User: The target is a cupin domain-containing protein from Streptomyces.

Target sequence: MSEQSAGQALKTVLHIEDAQVQEIGPGVVARRFQRTEHARSWLIEFAPGAEWPVVDHHPTEERYFVLDGEVIEGDERHGPGTYVVFAPGSSHRPRTETGARILGVTVRGR

Starting minibinder: GSINLLQFFIDPEDDDITEEERRAAIRELRQYLRYLRRQIRNPRYRRASTRRRLRRMYRRAERLLRRLQ

All structures and binding changes here are computed predictions, not measurements.

What does D11Y, in a binder loop, do?

Advisor: It ranks better and becomes the current lead. D11 forms salt bridges with target R35 and R40. The tyrosine instead lies against target R32, R35 and R40 and hydrogen-bonds to the backbone of F33 and S41, while binder D14 picks up the pairing with R40. A ring with a polar tip probably suits this site because it can both rest on arginines and reach the backbone.

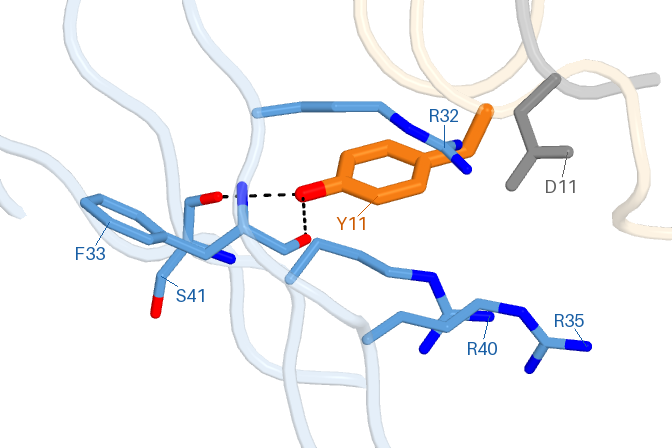
D11Y, with the old side chain gray, the new one orange, and target R32, F33, R35, R40 and S41 blue. Throughout, dashed lines are the polar contacts of just the one model drawn; a bond that most other predictions lack is treated as absent in the text.

User: And adding F9L in helix 1?

Advisor: The modelled interface improves, making D11Y+F9L the current lead. F9 touches target Q22 and I24, whereas leucine keeps only I24. Elsewhere, binder D14 gains a salt bridge to target R108, and binder E28 and R38 no longer sit near like charges. The benefit may come from these indirect adjustments.

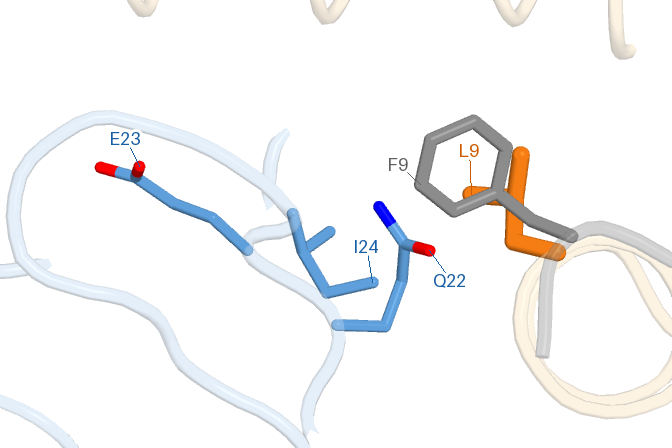
F9L beside target Q22, E23 and I24.

User: What about Y35W in helix 2?

Advisor: It ranks about the same, so Y35 stays. Both rings rest on target P26 and P53. Tryptophan adds contact with G25 and a hydrogen bond to the P53 backbone, but binder Q39 leaves target P26, possibly offsetting the gain.

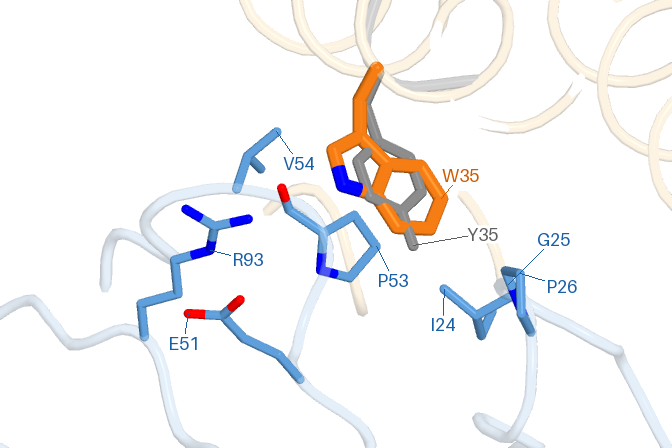
Y35W with target G25, P26 and P53.

User: How does N4R, in the loop before helix 1, fare?

Advisor: Predicted affinity is essentially unchanged, and N4 is kept. Asparagine touches target P59 and hydrogen-bonds to the H57 backbone. Arginine lies against target W42, H58 and P59, pairs with D56 and E62, and hydrogen-bonds to T106. The cost of confining a long, charged side chain may cancel these additions.

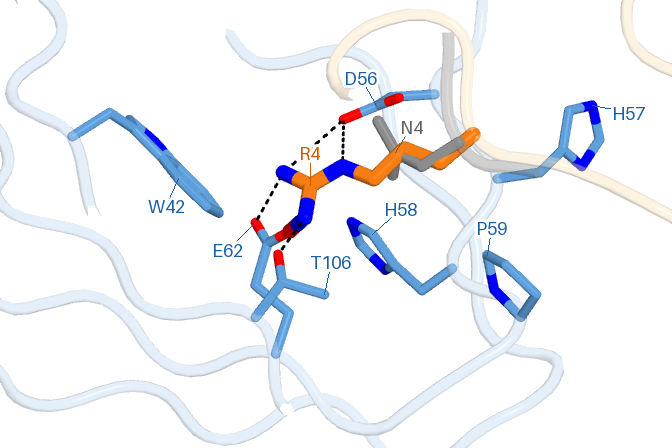
N4R among target W42, D56, H58, P59, E62 and T106.

User: What happens with L6I in helix 1?

Advisor: The predicted effect is neutral, so leucine remains. Both isomers meet target W42 and W52, and isoleucine also reaches I44. This hydrophobic patch seems to accept either shape.

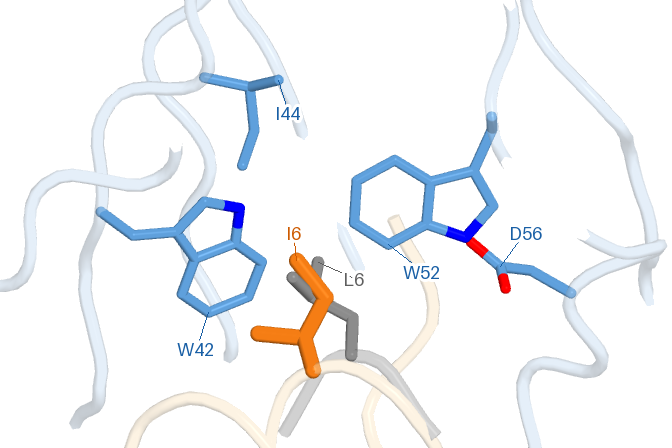
L6I near target W42, I44 and W52.

User: Back at position 9, what does L9Y do?

Advisor: It ranks level with the current lead and is not adopted. Tyrosine keeps target I24 and adds Q22, but binder Y35 loses target P26, and binder E28 approaches the like charge of target D56. Since this ring is tolerated, size alone is unlikely to explain the F9L result.

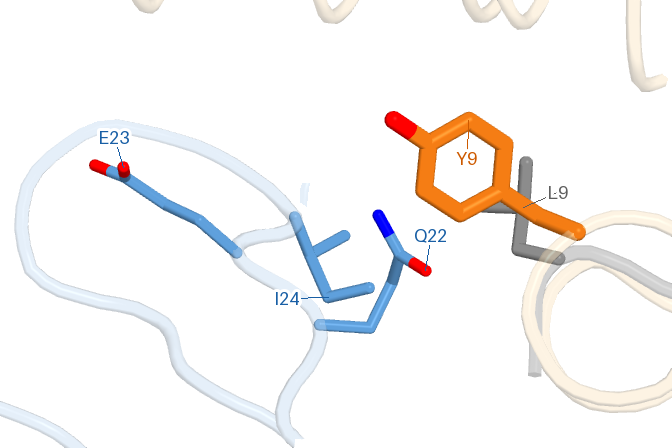
L9Y beside target Q22, E23 and I24.

User: And R53K in helix 3?

Advisor: The modelled interface is about as good as before, and the current lead stands. Lysine preserves arginine's salt bridge to target E23, as fits a conservative swap, and binder R56 also pairs with that glutamate.

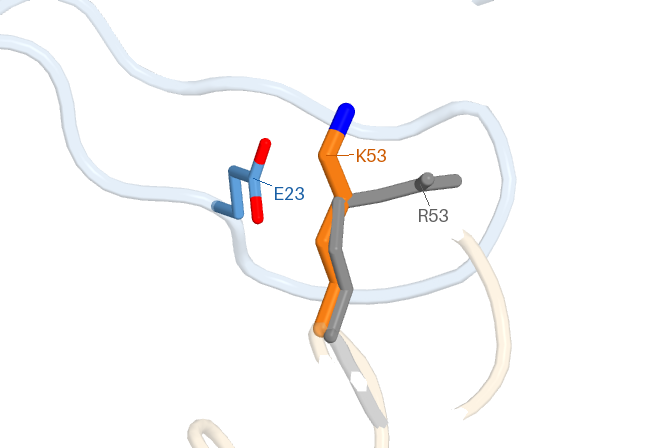
R53K with target E23.

User: What does L36Y in helix 2 give?

Advisor: This design is expected to be a much weaker binder, so L36 stays. Leucine only grazes target I24. Tyrosine reaches target P26, but binder Q39 and Y45 both lose that proline, and binder D14 loses target R108. The larger ring may crowd its neighbours or disturb how the helices fit together.

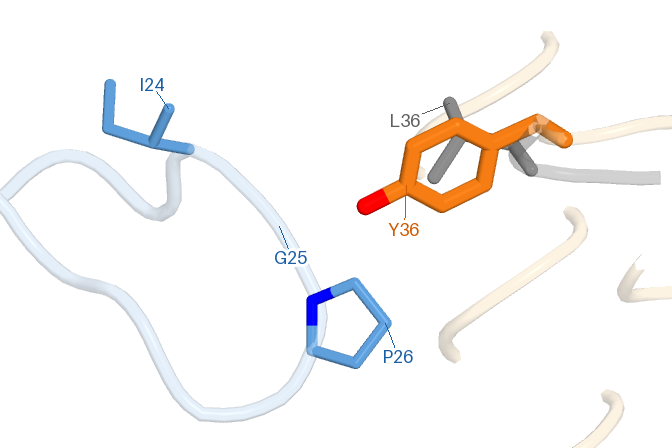
L36Y near target I24, G25 and P26.

User: How about Y11N in the loop?

Advisor: It ranks worse and is dropped. Asparagine merely brushes target R32, giving up tyrosine's broad contact with the arginines and its hydrogen bonds to the target backbone. The binder also shifts position, and its L9 comes away from target I24.

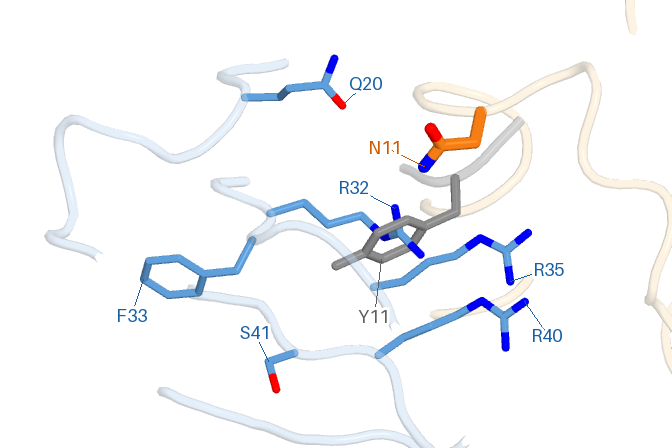
Y11N with target R32, F33, R35, R40 and S41.

User: And the longer amide, Y11Q?

Advisor: Predicted affinity is lower than the current lead's, so Y11 remains. Glutamine reaches target R32 and R35 but misses R40 and the backbone of F33 and S41. Together with aspartate and asparagine, it suggests that polarity cannot replace tyrosine's reach and flat surface.

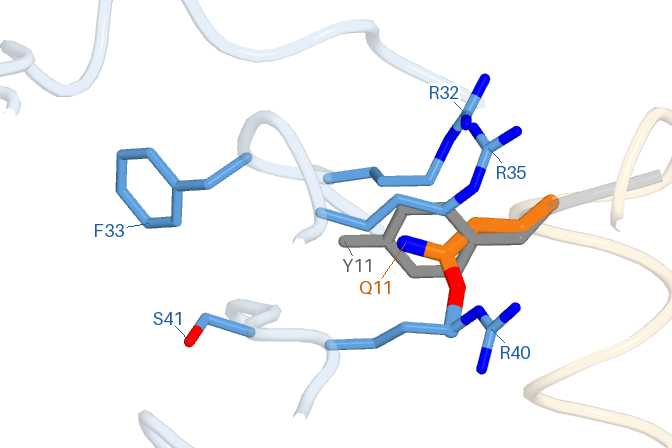
Y11Q with target R32, F33, R35, R40 and S41.

User: What does R53A do in helix 3?

Advisor: The predicted effect is positive, and this step makes D11Y+F9L+R53A the current lead. Alanine gives up the salt bridge and hardly touches target E23. Farther away, binder N4 trades its hydrogen bond to target H57 for one to E62, binder L6 reaches target I44, and binder Q7 hydrogen-bonds to target T106. The local contacts do not explain the gain, though the old salt bridge appears dispensable.

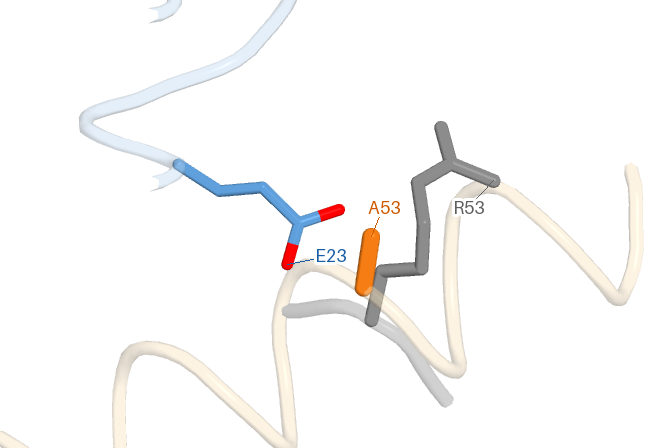
R53A with target E23.

User: What about L6E in helix 1?

Advisor: The modelled interface deteriorates sharply, and leucine is retained. L6 nestles against target W42, I44 and W52. Glutamate still meets the tryptophans, even hydrogen-bonding to W42, but loses I44 and sits close to target D56 and E62. Placing a negative charge in a hydrophobic patch flanked by acids is probably costly.

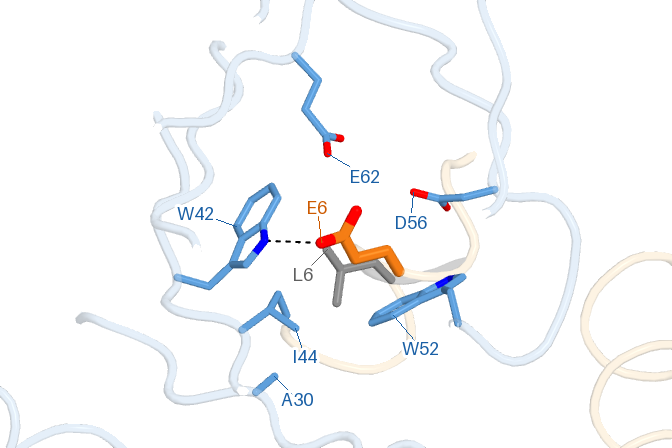
L6E among target W42, I44, W52, D56 and E62.

User: And N4P, just before that helix?

Advisor: It ranks worse, so N4 stays. Proline keeps the contact with target P59 but cannot donate a hydrogen bond to E62. Binder L6 also loses target I44, and binder Q7 its bond to target T106, suggesting that the rigid ring unsettles the start of the helix.

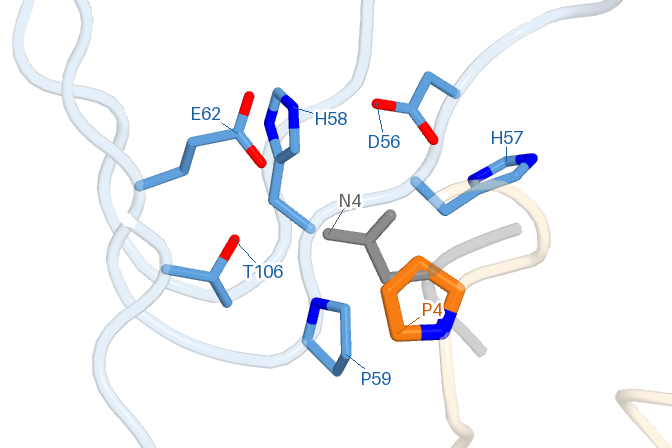
N4P near target P59, E62 and T106.

User: How does the loop mutation D14W fare?

Advisor: A weaker binder is expected, and the mutation is left out. D14 forms salt bridges with target R35, R40 and R108, while tryptophan finds no lasting contact. Negative charge seems more useful here than a large surface.

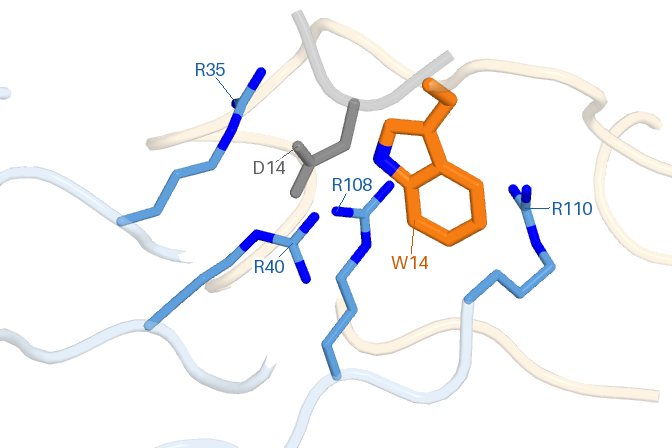
D14W with target R35, R40, R108 and R110.

User: What happens with Q31G in helix 2?

Advisor: The ranking hardly moves, and Q31 is kept. Glutamine and glycine alike only skim target V54, so there is probably little to lose locally. Binder E13 does lose its salt bridge to target R35, without evident cost.

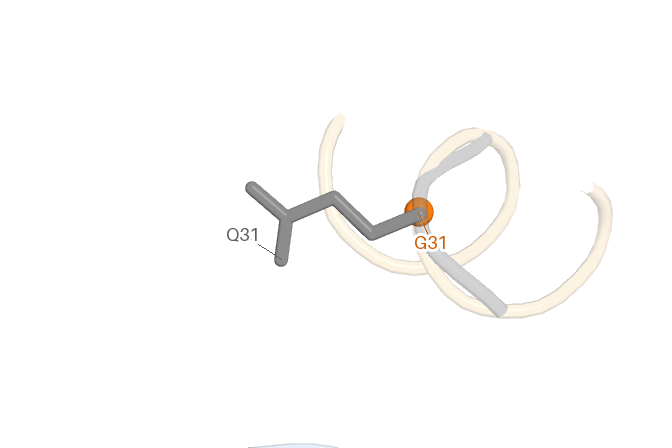
Q31G, with no target residue close enough to be drawn.

User: And L54I in helix 3?

Advisor: Predicted affinity stays about level, leaving the current lead in place. Either side chain offers a hydrophobic surface to target P26. The bridge from binder E13 to target R35 again disappears.

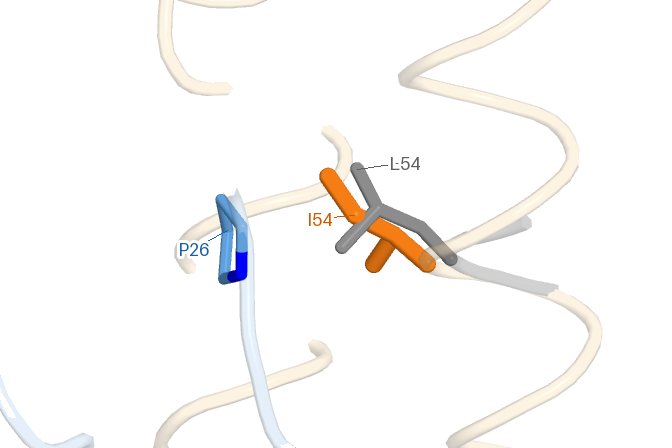
L54I beside target P26.

User: What does E13D do in the loop?

Advisor: The predicted effect is negative, so E13 stays. Glutamate pairs with target R32 and R35 and lies along R35, whereas aspartate holds no steady contact. The charge is the same, so being one methylene shorter probably leaves it out of reach.

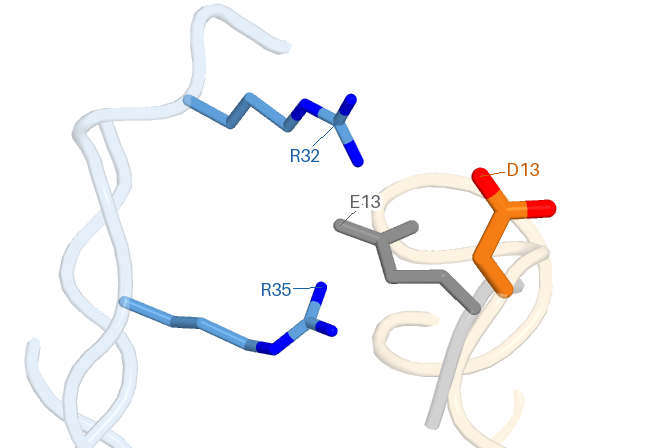
E13D with target R32 and R35.

User: Which design is best overall, and what does this target want from a binder?

Advisor: D11Y+F9L+R53A is best. It ranks far better than the start, and its interface is predicted with confidence.

Final sequence: GSINLLQFLIYPEDDDITEEERRAAIRELRQYLRYLRRQIRNPRYRRASTRRALRRMYRRAERLLRRLQ

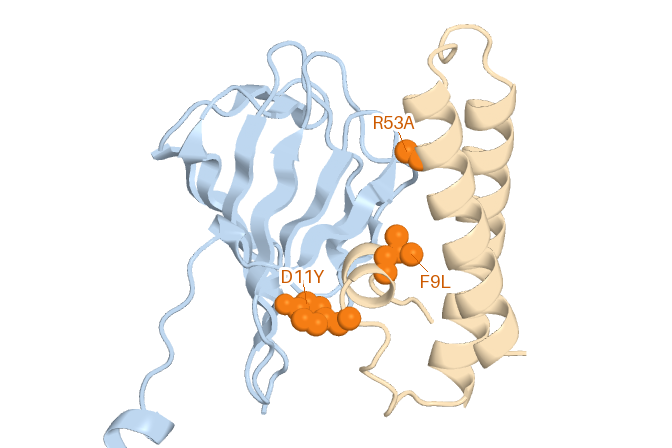
The final complex, with the target pale blue, the binder pale orange and the side chains that differ from the start as orange spheres.

The predictions favor a binder loop matched to the target's arginines: tyrosine at 11 to lie against them and bond to the nearby backbone, glutamate at 13 for charge and reach, and aspartate at 14 for salt bridges. Around helix 1, they favor leucine or isoleucine at 6 against target W42, I44 and W52, a hydrogen-bond donor at 4 near target E62, and leucine or tyrosine at 9 against target I24.

Binder Y32, Y35, Q39, Y45, L54 and M57 cover the target stretch from E23 to P26, with tryptophan tolerated at 35 and isoleucine at 54. Alanine is preferred to arginine at 53, and extra contacts alone do not ensure a better rank.

The predictions most strongly disfavor glutamate at 6 and tyrosine at 36. They also argue against proline at 4, amides at 11, a shorter acid at 13 and tryptophan at 14.